Student: The target is a DUF4404 family protein from Marinomonas, with this sequence: MNETHEKTQAEIQSLYDELQAYLNSTIASPEQEHLYQKCDQLGEKLIDFRIALIGNNSILNQANIADLDTLLVEVTAARSNIQKDVSALKTVSQVASLIDKVLEKLIKIV

The binder is a nanobody, numbered sequentially along its chain, and it starts as: QWQLVESGGGLVQAGGSLRLSCTASGFAVSDYLQAWYRQTAGNEREWVAFILPDGSTTYAKSVKGRFTISRDNAKNTVYLQMNSLKPEDTAVYYCATIDVDDDGDIVTHWGQGTPVTVSS

Where does it sit?

Tutor: On a mostly helical surface, where the target's nonpolar Leu72, Val73, Ala77 and Leu98 lie among polar residues such as Glu74, Thr76, Ser80 and Lys101. All structures and outcomes here are computed, with no measurements behind them.

Student: The first trial combines L33H in CDR1, L52T in CDR2 and D102N in CDR3. Leu33 rests on target Thr76 and makes a backbone hydrogen bond to Ser80. Leu52 lies against target Thr76, Arg79 and Gln83, while Asp102 grazes target Lys90 and Gln94. Would the complex be more or less stable?

Tutor: Far less stable, by prediction, so the starting design remains the running best. The variant has no reliable placement on the target, and no single swap can be blamed.

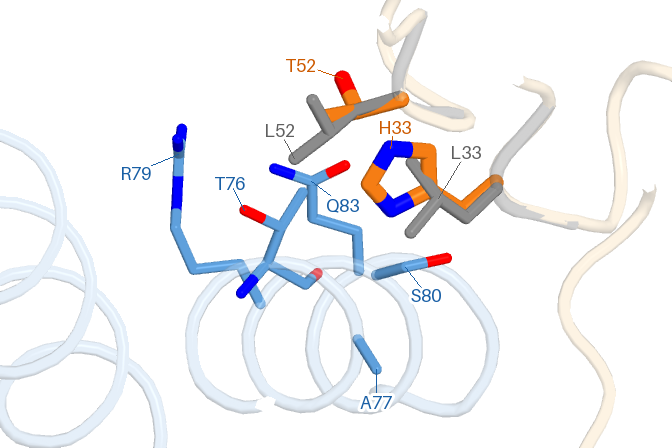
L33H and L52T, laid onto the earlier pose near target Thr76, Ser80 and Gln83, with old side chains gray, new ones orange and target residues blue. Here and below, any dashes link polar atoms that lie close in one sampled model; some don't hold up in repeat predictions, and the text doesn't count them.

Student: Next come L33Q, D103S and I106F. Leu33 meets target Thr76 and Ser80. In CDR3, Asp103 brushes target Ser97 and Lys101, and Ile106 sits on target Val73, Glu74 and Ala77. Is this change neutral for binding?

Tutor: No, it's predicted to be beneficial, and it becomes the running best. The binder shifts, and its Gln33 hydrogen-bonds to target Thr76 and the backbone of Val73 and Ala77. Ser103 makes a backbone hydrogen bond to target Ser97, and Phe106 spreads over target Glu74, Ala77, Ala78, Leu98 and Lys101. Both the hydrogen bonds and the broad ring could help, but this trial can't separate them.

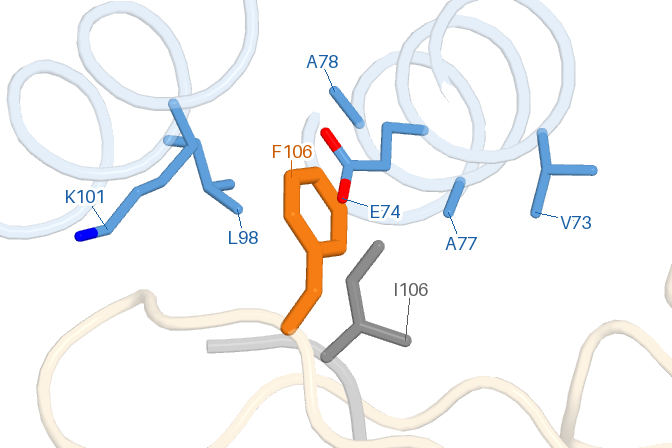
I106F beside target Glu74, Ala77, Ala78, Leu98 and Lys101.

Student: Suppose the running best acquires S103T, G104W and D105S. Ser103 and Asp105 hydrogen-bond to target Ser97, Asp105 forms a salt bridge with target Lys101, and Gly104 skims target Gln94, Ser97 and Leu98. Which way would binding move?

Tutor: Sharply downward, the prediction says, with no dependable pose. Tryptophan may not fit where glycine sits, and serine lacks the charge for the salt bridge. Either could contribute.

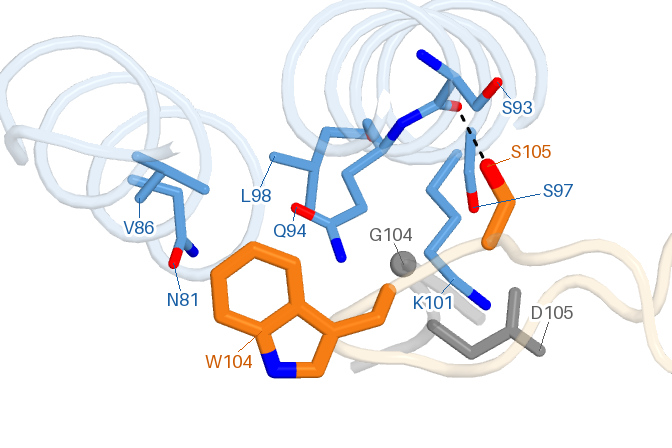
G104W and D105S near target Gln94, Ser97, Leu98 and Lys101.

Student: F106I alone removes the ring from target Glu74, Ala77, Ala78, Leu98 and Lys101. What's the verdict?

Tutor: Unfavourable, with much weaker predicted binding. Ile106 keeps target Glu74, Ala77 and Leu98 but misses Ala78 and Lys101. The binder's Gln33 also loses its bond to target Val73, and Asp31 its bond to target Lys84. In this design, the ring seems to steady contacts beyond its own.

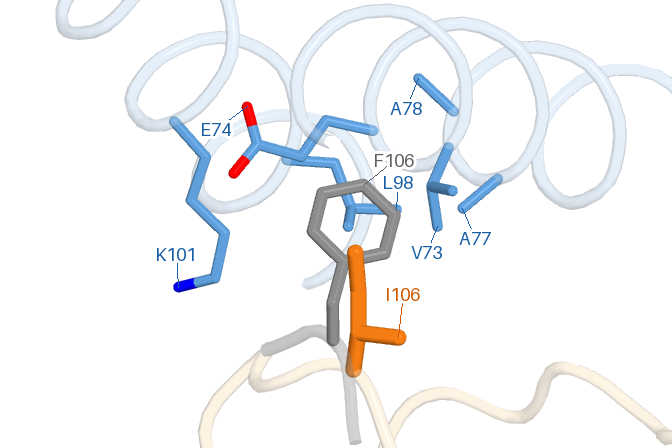
F106I beside target Glu74, Ala77, Ala78, Leu98 and Lys101.

Student: In CDR3, Val100 nestles against target Asn81 and Leu98. Summarise the consequence of V100P.

Tutor: Greatly reduced binding is predicted, and no convincing complex emerges. Proline restricts the backbone and removes its amide hydrogen, so it may distort the loop.

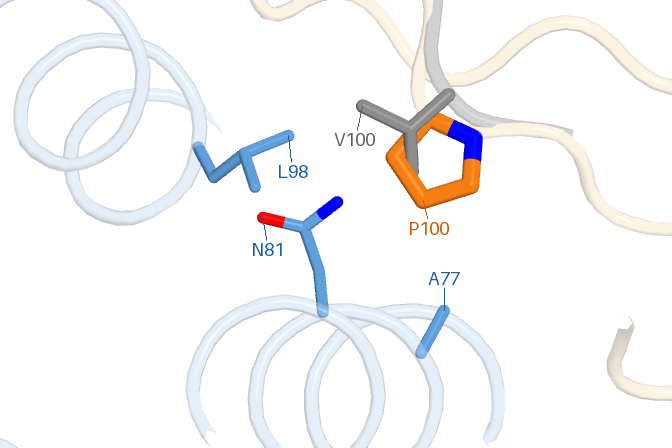
V100P near target Ala77, Asn81 and Leu98.

Student: Now take Q33V, I98L and F106I. Gln33 hydrogen-bonds to target Val73, Thr76 and Ala77, CDR3's Ile98 touches target Val73, and Phe106 covers the patch around target Ala77 and Leu98. Would this variant improve on the running best?

Tutor: No, it's a large predicted setback, with no trustworthy pose. Valine can't make glutamine's side-chain hydrogen bonds, but F106I alone is already costly in this design, so the other swaps' effects are unknown.

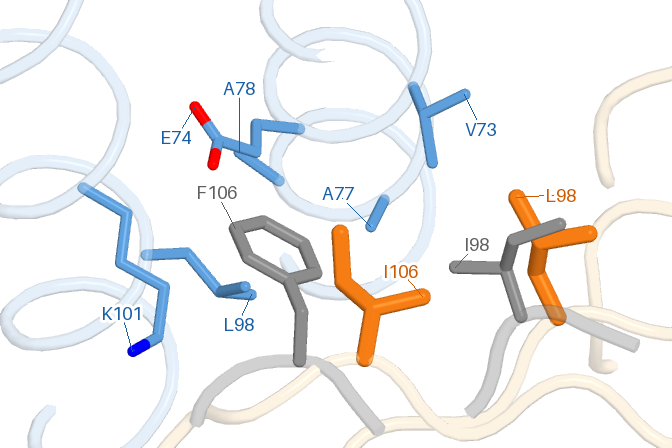
F106I and I98L near target Val73, Ala77 and Leu98.

Student: If F106R replaced the ring lying between target Glu74, Leu98 and Lys101, would the complex be more or less stable?

Tutor: Much less stable, as modelled. Arg106 forms a salt bridge with target Glu74 and touches Val73 and Ala77, but the binder shifts, and this position loses target Ala78, Leu98 and Lys101. The charge pair apparently can't repay the lost packing.

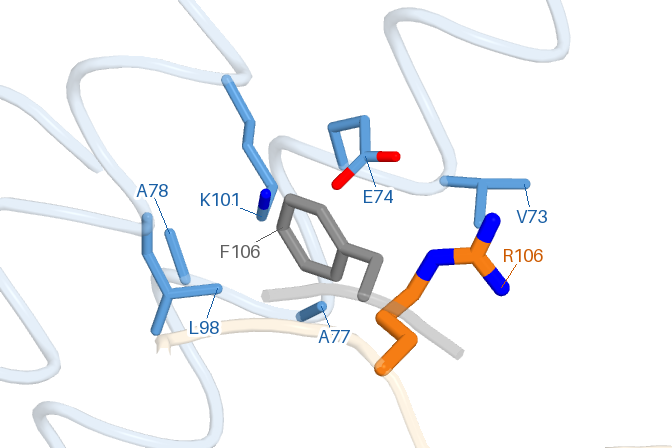
F106R beside target Val73, Glu74, Ala77 and Lys101.

Student: Thr58 in CDR2 leans on target Lys7. Is T58I neutral?

Tutor: No, it's predicted to be strongly detrimental, and the binder's position becomes uncertain. Threonine's smaller size or its hydroxyl may suit this charged edge of the site, though there are no new contacts to confirm that.

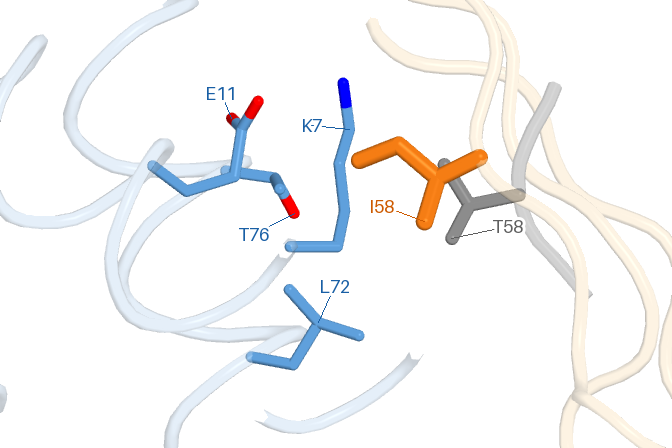
T58I near target Lys7, Glu11, Leu72 and Thr76.

Student: In the running best, Leu52 only grazes target Thr76. With L52T alone, which way would binding move?

Tutor: Upward, by prediction, and this becomes the running best. Thr52 itself just brushes target Thr76 and Ser80. Elsewhere, Pro53 settles on target Ser80, Ile98 reaches target Ala77, and Gln33 trades its hydrogen bond with target Thr76 for packing. A smaller side chain may let its neighbours sit closer. The same swap is part of the first trial, so a losing combination can contain an edit that helps in another setting.

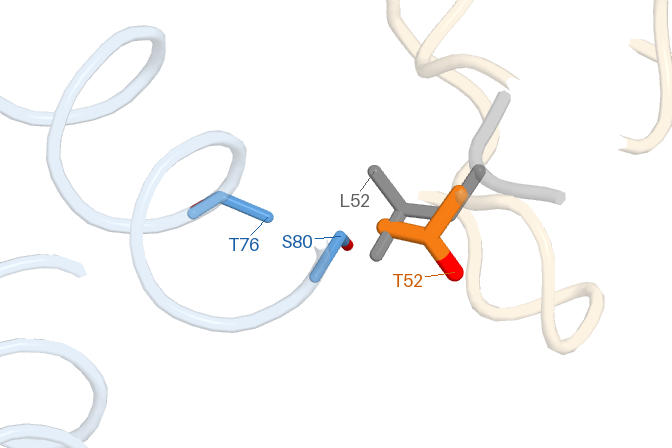
L52T beside target Thr76 and Ser80.

Student: With Thr52 carried forward, Phe106 touches target Glu74, Ala77, Ala78, Leu98, Lys101 and Val102. What's the verdict on F106I here?

Tutor: Neutral. Predicted binding is about unchanged, and the running best keeps Phe106. Ile106 holds only target Glu74 and Leu98, so the contacts don't explain the tolerance. Since this swap is costly alongside Leu52, perhaps Thr52 makes the interface less dependent on the ring.

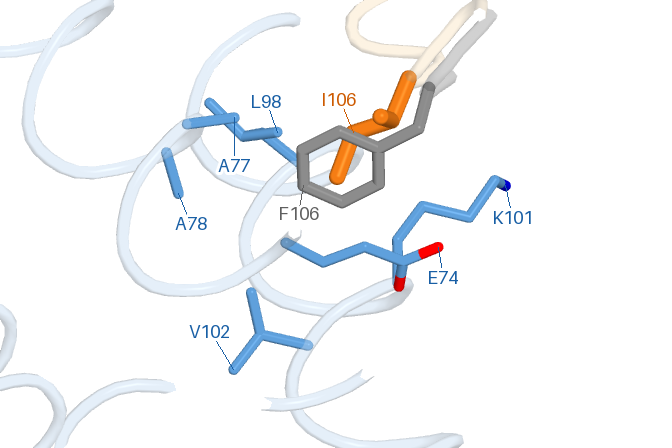
F106I beside target Glu74, Ala78, Leu98 and Val102.

Student: Phe50 in CDR2 lies across target Leu72, Val73 and Thr76. Summarise what F50N does.

Tutor: Reduced binding is expected. Asn50 scarcely reaches target Val73 and Thr76. Gln33 regains its bond to target Thr76, but Phe106 loses target Ala78 and Val102. A small polar amide is probably poor cover for this largely nonpolar patch.

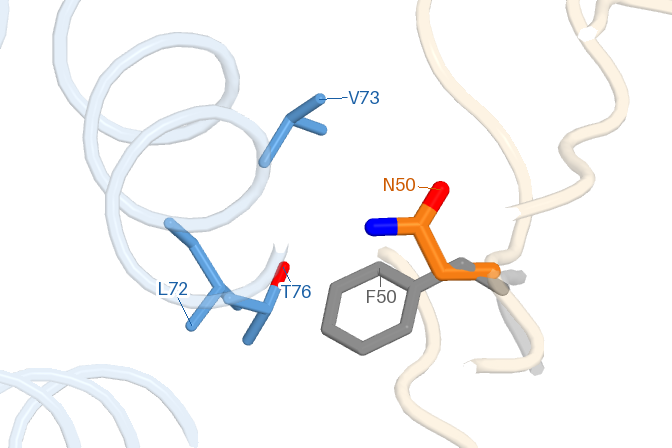
F50N beside target Leu72, Val73 and Thr76.

Student: Consider A28T, Q33L and P53L. Ala28 in CDR1 has no lasting target contact, Gln33 bonds to the target backbone at Val73 and Ala77, and Pro53 rests on target Ser80. Would this variant be an improvement?

Tutor: No, it's predicted to be a lateral change, so it isn't kept. Leu33 lies against target Thr76 and Ala77 without those hydrogen bonds, and Leu53 still meets target Ser80. Glutamine's bonds appear dispensable, at least in this combination.

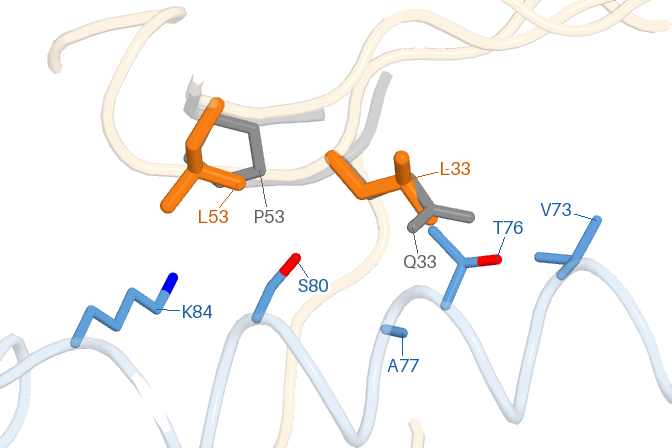
Q33L and P53L near target Val73, Thr76, Ala77 and Ser80.

Student: Tyr59 in CDR2 makes only glancing contact with target Thr4. Would Y59K leave the complex more or less stable?

Tutor: About equally stable, as computed, so Tyr59 stays. Lys59 touches target Thr4 just as lightly, which suggests that neither side chain contributes much.

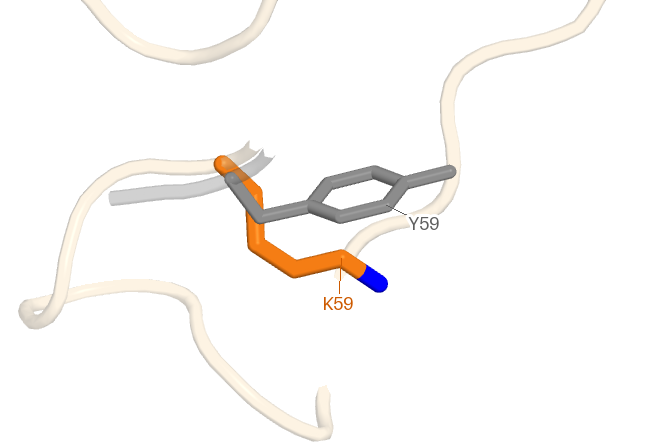
Y59K, with no target residue close enough to be drawn.

Student: Then there's T52S, S103D and G104L. The old contacts are all light: Thr52 with target Thr76 and Ser80, Ser103 with target Ser97, and Gly104 with target Gln94, Ser97, Leu98 and Lys101. Is this neutral?

Tutor: No, it's predicted to be severely detrimental, leaving no credible pose. Both trials that enlarge Gly104 fare badly, so the loop may need its small size or flexibility, although neither isolates that swap.

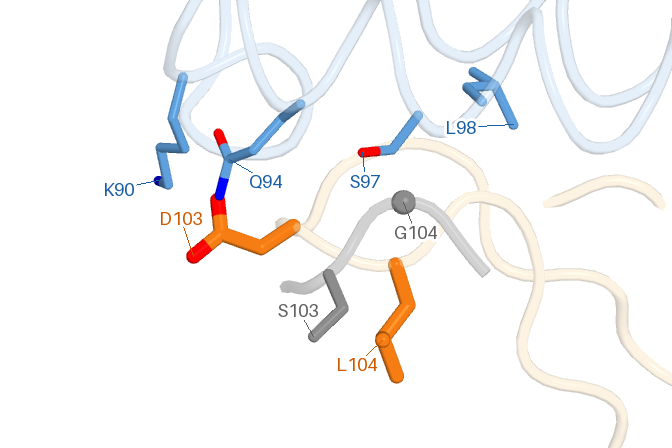
G104L and S103D, laid onto the earlier pose near target Gln94, Ser97 and Leu98.

Student: Asp102 makes a backbone hydrogen bond to target Gln94. If the running best acquires D102Y, where does binding go?

Tutor: Probably nowhere; the prediction stays flat, and Asp102 is retained. Tyr102 makes the same bond, presumably because a backbone contact asks little of the side chain.

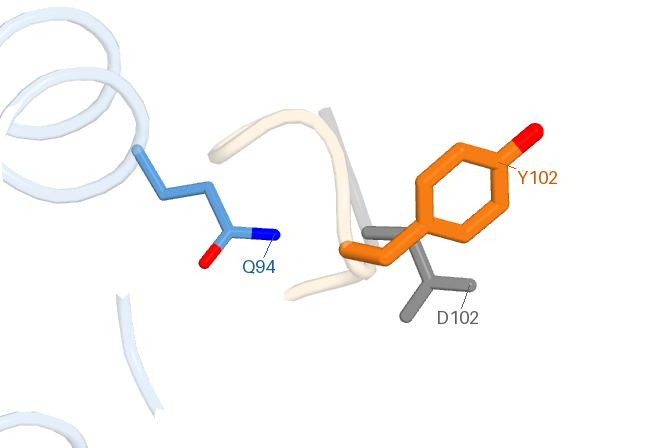
D102Y beside target Gln94.

Student: What's the verdict on Y59T, I98V and D102P? Tyr59 skims target Thr4, Ile98 sits on target Val73 and Ala77, and Asp102 has its backbone bond to target Gln94.

Tutor: Neutral, with predicted binding about unchanged, so the running best stands. Thr59 has no persistent target contact, while Val98 and Pro102 preserve the old ones. Valine, also branched and nonpolar, seems able to do isoleucine's job.

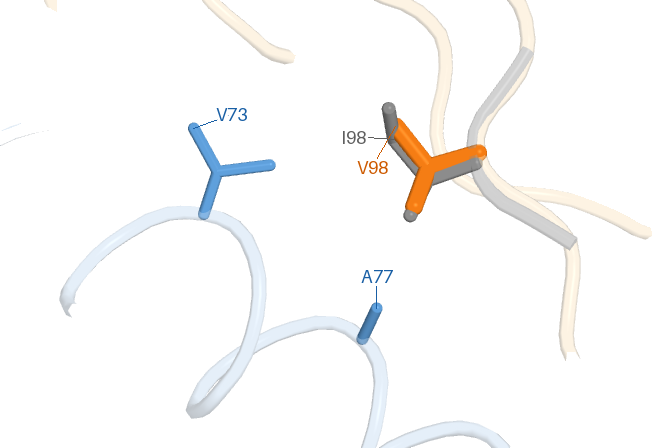
I98V beside target Val73 and Ala77.

Student: Which design is best overall?

Tutor: The one carrying L33Q, L52T, D103S and I106F. It is predicted to bind far better than the start, with a confidently modelled interface. Its sequence is: QWQLVESGGGLVQAGGSLRLSCTASGFAVSDYQQAWYRQTAGNEREWVAFITPDGSTTYAKSVKGRFTISRDNAKNTVYLQMNSLKPEDTAVYYCATIDVDDSGDFVTHWGQGTPVTVSS

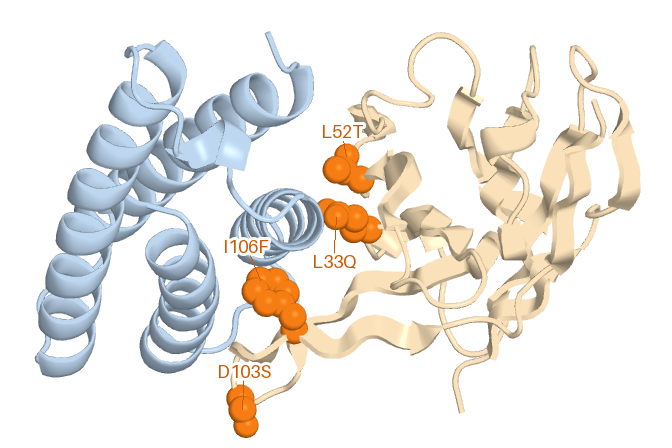
The whole final complex, with the target pale blue, the binder pale orange and the side chains that differ from the start as orange spheres.

Student: So what does this target want from a binder?

Tutor: The predictions favour nonpolar cover for its helices: aromatic Phe50 over target Leu72 and Val73, isoleucine or valine at binder position 98 against target Val73 and Ala77, and Val100 and Phe106 against target Leu98. Isoleucine matches Phe106 only in the design with Thr52, which is itself preferred to leucine. Framework Trp47 also covers target Leu72 and Val73, though no trial tests it.

Polar contacts surround that core. Gln33 bonds to the target backbone, although leucine is tolerated in one combination. Thr58 meets target Lys7, Asp105 pairs with target Lys101, and Lys64 pairs with target Glu3, but neither salt bridge is tested alone. Binder positions 59 and 102 accept quite different side chains.

The predictions argue against asparagine at binder position 50, isoleucine at 58, proline at 100 and arginine at 106. More tentatively, they favour keeping glycine at 104 and the negative charge at 105.